Target, the DNA-directed RNA polymerase subunit Rpo4 from a Micrarchaeota archaeon: MQAISEKPVTLAEVTELLKKRQKEQRDGAPLSYEQQNTLDYAEKFAHVSVKDAAALRKKLEALGVLNEKQIVKLIDVLPSKEEDAKTILFQGGFSVEAEQLKQVVVLCKEYR

Starting design, a 66-residue minibinder: SSDELDKILTKLRISISDISVRPYKNGDGGDDGEPIEVVPESPEALPAIRLVLELEEERERERRRQ

This is the structural model for those sequences.
Amino acid sequence: MQAISEKPVTLAEVTELLKKRQKEQRDGAPLSYEQQNTLDYAEKFAHVSVKDAAALRKKLEALGVLNEKQIVKLIDVLPSKEEDAKTILFQGGFSVEAEQLKQVVVLCKEYR
Amino acid sequence: SSDELDKILTKLRISISDISVRPYKNGDGGDDGEPIEVVPESPEALPAIRLVLELEEERERERRRQ
């Protein structure tokens, strides 16, 4: 199901969406300053393809303990250290048990 | 050191707010062909994004010198 009004997206999705808009805007307005900086960021730091991001999303969702914002951030950062993964989870409101935290890091490392 | 810069870049990237898709609903742009915008959820993300980009560019320049 689609989010109601705002939906977090991975950097891989950002790149795809903004490049498509850029390509279509030959006759329209260019990307805004904010959008251009967002695209530059996404291109530099999207570590995975849209396909791999979707695969990792399904694996993270299967753990059953993460919310959508946590999952997107994990995909975008691909933390290799438990401390970084834990920081990401707390940004999303809560963390998980130590075993599950290790599983999160293992999954992210598979896609580094 | 480069290891410390990697840690700083990671922490900064973690701190950057989520990027979200949302519809153009307030009428500010009036763009018929742009029903969706892709932007950071927080305006504070833009300075952080700029800082991360500058640090990465500086690291790339330093690597080229070596």
């Amino acid at each position: 199901m689609q989010a109601i009004s705002e939906k977090p997206v991975t950097l891989a999705e950002v790149t795809e969406l903004l490049k498509k808009r850029q390509k279509e805007q030959r006759d329209g307005a260019p990307l805004s300053y904010e959008q251009q900086n967002t695209l530059d960021y996404a291109e530099k730091f999207a570590h995975v393809s849209v396909k791999d991001a979707a695969a990792l999303r399904k694996k993270l969702e299967a753990l059953g303990v993460l919310n959508e914002k946590q999952i997107v951030k994990l995909i975008d950062v691909l933390p290799s250290k438990e401390e970084d993964a834990k920081t990401i989870l707390f940004q999303g409101g809560f963390s998980v048990e130590a075993e599950q935290l290790k599983q999160v890091v293992v999954l992210c490392k598979e896609y580094r | 050191s480069s290891d410390e810069l990697d840690k700083i870049l990671t922490k900064l990237r973690i701190s950057i707010s989520d990027i979200s898709v949302r519809p153009y609903k307030n009428g500010d742009g009036g763009d018929d062909g742009e029903p969706i915008e892709v932007v950071p959820e927080s305006p504070e993300a833009l300075p952080a994004i700029r800082l991360v980009l500058e640090l990465e560019e500086e690291r790339e320049r330093e690597r080229r010198r070596q």

The site had three parts. The binder's first helix ended against target Lys73, Val77, Asp84 and Ile88. Its first strand paired with the target backbone at Lys7 and Val9, while its second covered target Val14, Leu17 and Leu18. Its second helix lay along the target helix bearing Asn37, Tyr41 and Phe45. All structures and effects described here were computed, not measured in an experiment.

## Design 1: I16D

I16D was predicted to bind much more weakly than the starting design. In a binder loop, Ile16 had rested on target Tyr41 and made a backbone hydrogen bond to Lys73. The variant could not be placed reliably, plausibly because aspartate put a charge where nonpolar packing was needed.

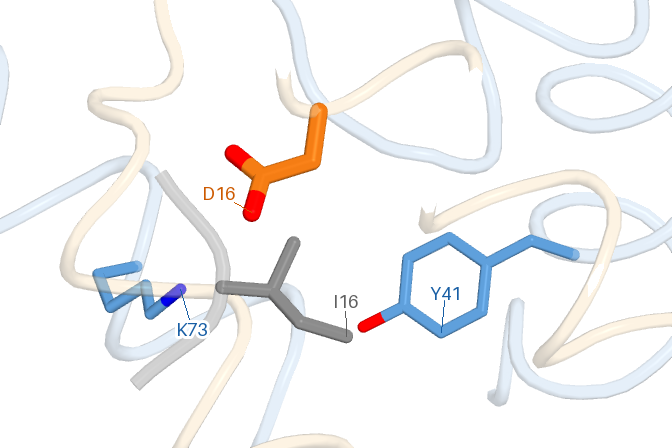
I16D laid onto the earlier pose, with the old side chain in gray, the new one in orange, and target Tyr41 and Lys73 in blue. Each close-up shows one of several predicted models, with close polar atoms joined by dashes; only those that persist from model to model count as bonds in the text.

## Design 2: L53Y

The predicted effect of L53Y was strongly negative. Leu53, on the binder's second helix, had sat against target Asp40. No dependable binding mode emerged with tyrosine, whose rigid ring may have been hard to fit between the two helices.

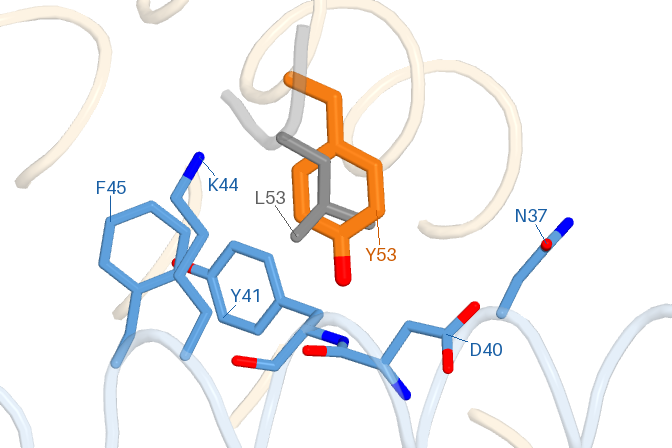
L53Y with target Asn37, Asp40, Tyr41, Lys44 and Phe45.

## Design 3: R50Y

R50Y made a far poorer predicted binder. Arg50 had reached from the same binder helix to hydrogen-bond with target Asn37. Tyrosine lacks arginine's flexibility and charge, which may have mattered at this polar spot, but the complex was too uncertain to show new contacts.

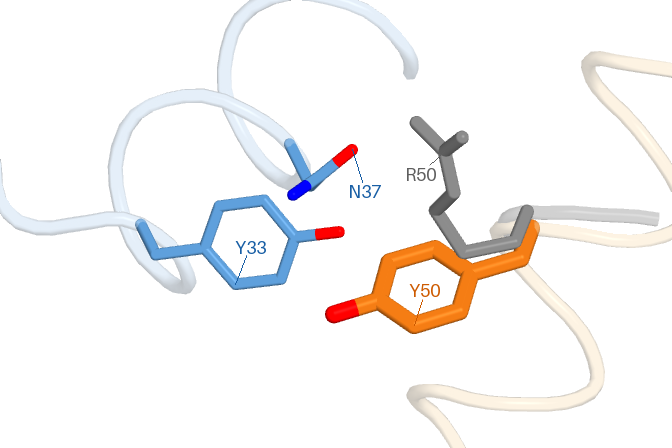
R50Y beside target Tyr33 and Asn37.

## Design 4: I14L+V52I

With I14L+V52I, predicted binding was much weaker. Ile14, on the binder's first helix, had nestled among target Val77, Asp84, Thr87 and Ile88, while Val52 on its second helix met target Tyr41 and Phe45. Both swaps kept the side chains aliphatic, so shape was the likely problem. The model was unreliable, and neither swap could be singled out.

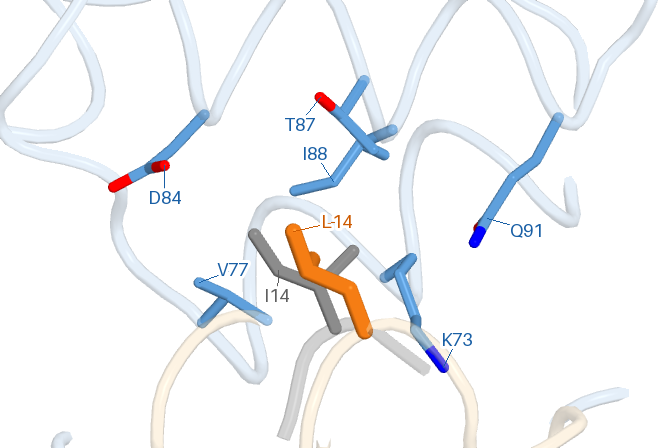
I14L among target Lys73, Val77, Asp84, Thr87, Ile88 and Gln91.

## Design 5: I14L+I19L

I14L+I19L was a poorer predicted binder. Binder Leu14 lost the contact with target Asp84 and the backbone hydrogen bond to Lys73. On the binder's first strand, Leu19 still held target Val9 and Val14 but no longer met Thr38 or Tyr41. Salt bridges from binder Lys11 to target Glu83 and Asp84 also disappeared, suggesting that changed branching had loosened the surrounding fit.

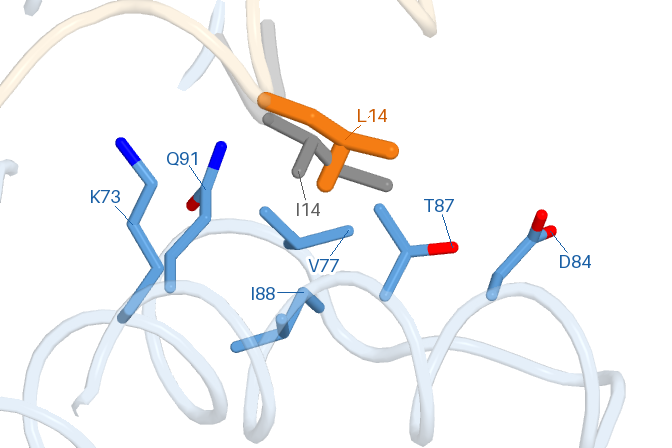
I14L with target Lys73, Val77, Asp84, Thr87, Ile88 and Gln91.

## Design 6: I49A

I49A had a large negative predicted effect. Ile49, on the binder's second helix, had covered target Asn37 and Tyr41. Alanine was probably too small to fill that space, though the variant gave no trustworthy structure to confirm it.

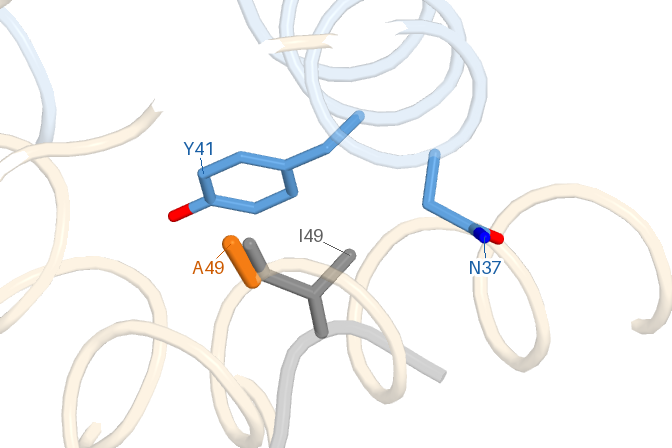
I49A laid onto the earlier pose, beside target Asn37 and Tyr41.

## Design 7: T10Q

The T10Q variant was predicted to bind more weakly. Thr10, on the binder's first helix, had only grazed target Val77 and Asp84, and the binder's placement became uncertain with glutamine. Such marginal contacts did not explain the loss.

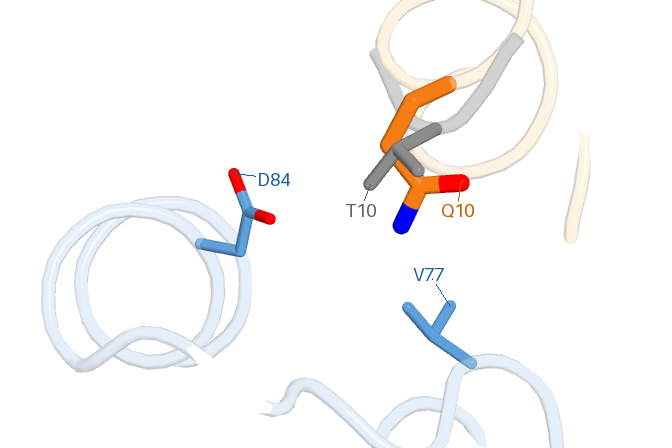
T10Q near target Val77 and Asp84.

## Design 8: V38W

For V38W, the predicted effect was negative, so the starting sequence remained the working design. Val38, on the binder's second strand, had fitted against target Val14, Leu17 and Leu18. Tryptophan yielded no convincing complex, perhaps because it was too bulky for this hydrophobic patch.

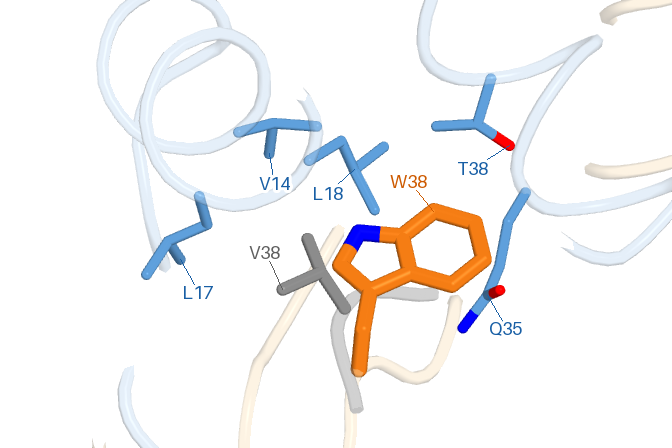
V38W with target Val14, Leu17, Leu18, Gln35 and Thr38.

## Design 9: R13I+P23E

R13I+P23E was predicted to bind more tightly and became the working design. On the binder's first helix, Ile13 gave up arginine's hydrogen bonds to target His47 and Asp76, kept Phe45 and the backbone bond to Lys73, and added packing against Tyr41.

Binder Pro23 had scarcely reached target Ser5, whereas Glu23 paired its backbone with target Ile4 and Ser5. Proline has no amide hydrogen to donate, so replacing it plausibly let the strand pairing extend. Binder Tyr24 also settled onto target Gln2 and Ala3, and binder Asp32 formed a salt bridge with target Arg21. Either swap, or both, could have supplied the gain.

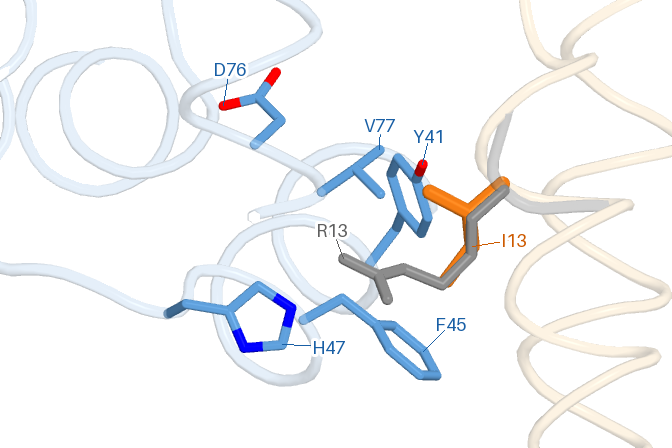
R13I with target Tyr41, Phe45, His47, Asp76 and Val77.

## Design 10: I13A

Against the new working design, I13A was a poorer predicted binder. Binder Ala13 kept the backbone hydrogen bond to target Lys73 but reached neither Tyr41 nor Phe45. Covering those rings apparently mattered, and new contacts with target Tyr33 and Glu34 elsewhere did not compensate.

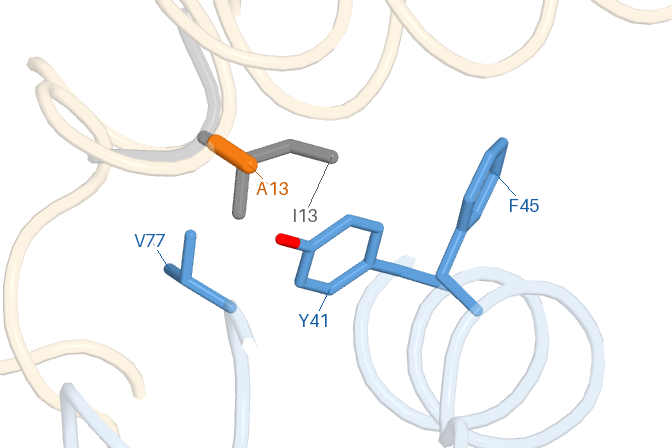
I13A beside target Tyr41, Phe45 and Val77.

## Design 11: L53H

L53H was predicted to bind far more weakly. Binder Leu53 had lain against target Asp40 and Tyr41, and histidine left the complex poorly defined. As with tyrosine, a flat ring with polar atoms seemed a poor substitute for an aliphatic side chain here.

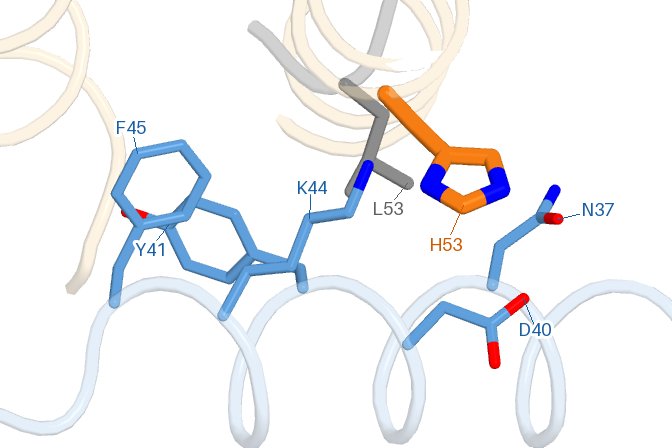
L53H with target Asn37, Asp40, Tyr41, Lys44 and Phe45.

## Design 12: I14T

The predicted effect of I14T was sharply negative. Binder Thr14 retained contact with target Ile88 but lost Val77, Asp84 and the backbone hydrogen bond to Gln91. Threonine branches like isoleucine but is smaller and polar, so this pocket probably needed hydrophobic bulk as well as shape.

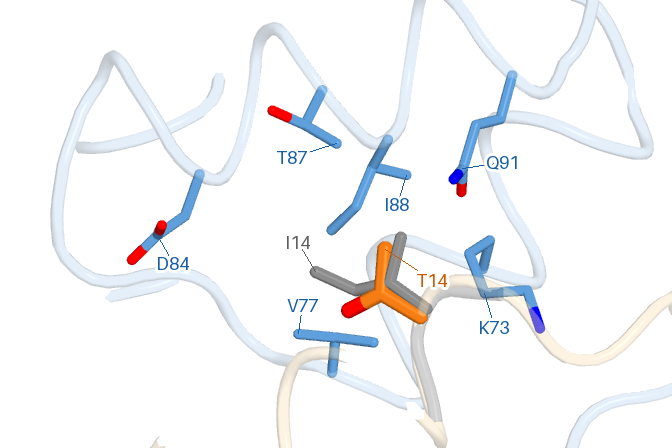
I14T among target Lys73, Val77, Asp84, Thr87, Ile88 and Gln91.

## Design 13: S15L

S15L gave a much poorer predicted binder. Ser15, at the end of the binder's first helix, had just brushed target Gln91, and the leucine variant found no reliable orientation. The contacts offered no clear reason for so large a drop.

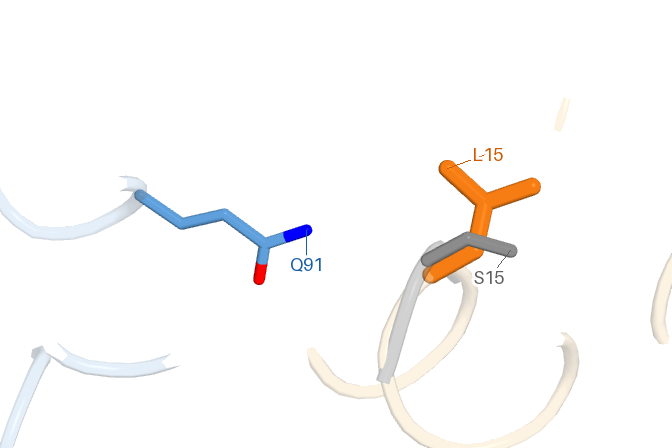
S15L near target Gln91.

## Design 14: E56F

E56F had a positive predicted effect and was carried forward. On the binder's second helix, Phe56 met target Lys44 and Phe45, just as glutamate had. A ring probably suited the lysine's hydrocarbon stem and the neighboring aromatic better. Elsewhere, binder Glu60 lost its salt bridge to target Lys44, binder Asp18 gained one to target Lys73, and binder Ser20 hydrogen-bonded to target Glu6.

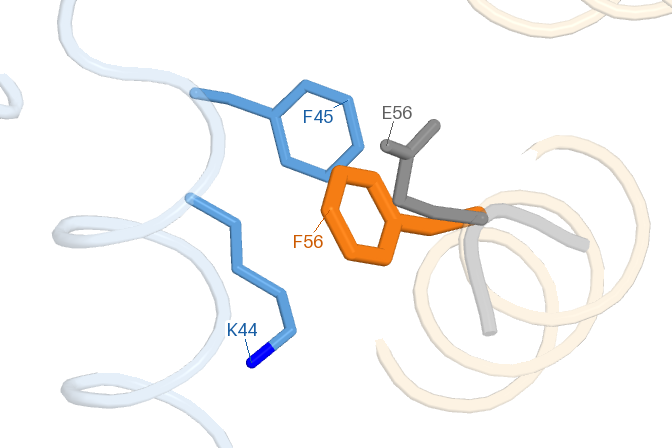
E56F beside target Lys44 and Phe45.

## Design 15: I19L

I19L alone left predicted binding essentially unchanged and was not kept. Binder Leu19 preserved the backbone pairing with target Val9 and the packing against Val14 and Thr38, but lost Tyr41. This tolerance hinted that I14L had caused the loss in design 5, although the background sequence differed.

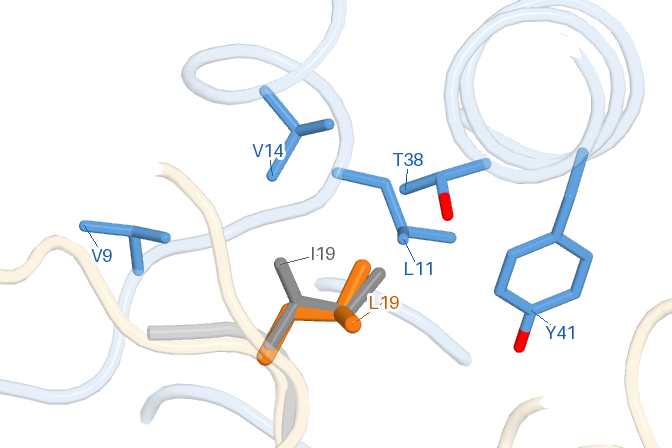
I19L with target Val9, Leu11, Val14, Thr38 and Tyr41.

## Design 16: I36W

I36W produced a better predicted binder and joined the working design. Ile36, on the binder's second strand, had offered only a backbone hydrogen bond to target Arg21. Tryptophan kept it and spread over target Leu17 and Arg21. An indole suits both leucine and the flat end of arginine, which likely outweighed losses such as the salt bridge from binder Asp18 to target Lys73.

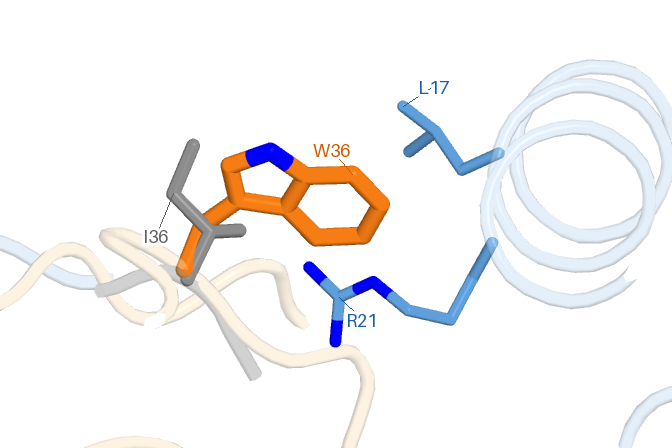
I36W beside target Leu17 and Arg21.

## Design 17: L46F

With L46F, the design was predicted to bind more tightly, and the swap was kept. On the binder's second helix, Phe46 leaned on target Glu34 as leucine had. Binder Arg50 gained a salt bridge to that glutamate, and binder Ile13 again registered contact with target Tyr41. The benefit may therefore have come indirectly, from a small shift in how the binder sat.

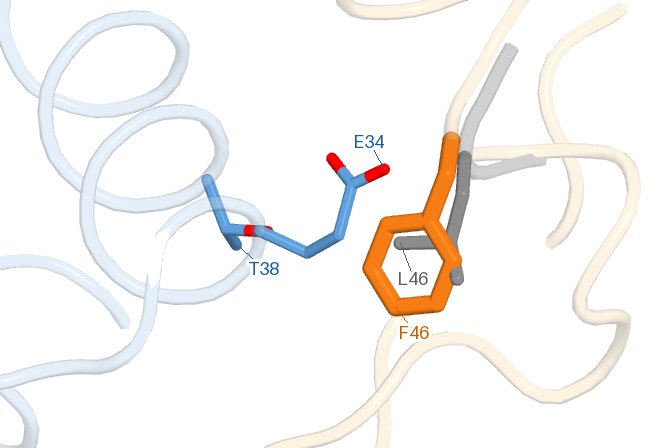
L46F with target Glu34 and Thr38.

## The best design and what the target wants

The best design carried R13I+P23E+I36W+L46F+E56F and was predicted to bind far more tightly than the start, in a confidently modelled complex.

Its sequence: SSDELDKILTKLIISISDISVREYKNGDGGDDGEPWEVVPESPEAFPAIRLVLELFEERERERRRQ

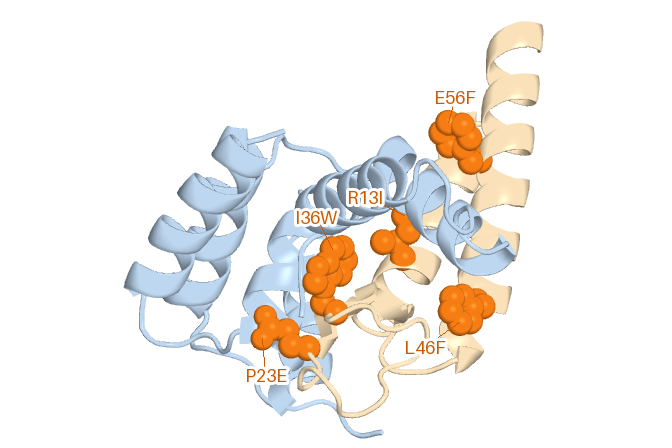
The whole final complex, with the target in pale blue, the binder in pale orange and the side chains changed by R13I+P23E+I36W+L46F+E56F as orange spheres.

The predictions favored a hydrophobic cover over target Tyr41 and Phe45, supplied by binder Ile13, Ile16, Ile49, Val52, Leu53 and Phe56. They also favored isoleucine at binder position 14, against target Val77 and Ile88, and compact Val38 against target Val14, Leu17 and Leu18. Binder positions 19, 21 and 23 paired with the target backbone, with isoleucine or leucine acceptable at 19 and a residue other than proline probably preferable at 23.

Aromatics improved predicted binding at binder positions 36, 46 and 56, each beside a long, charged target side chain: Arg21, Glu34 and Lys44, respectively. Arginine was preferred to tyrosine at binder position 50. The swaps to avoid in the binder, by these predictions, were alanine at 13 or 49, threonine and probably leucine at 14, aspartate at 16, tryptophan at 38, polar rings at 53, and the larger residues tried at 10 and 15.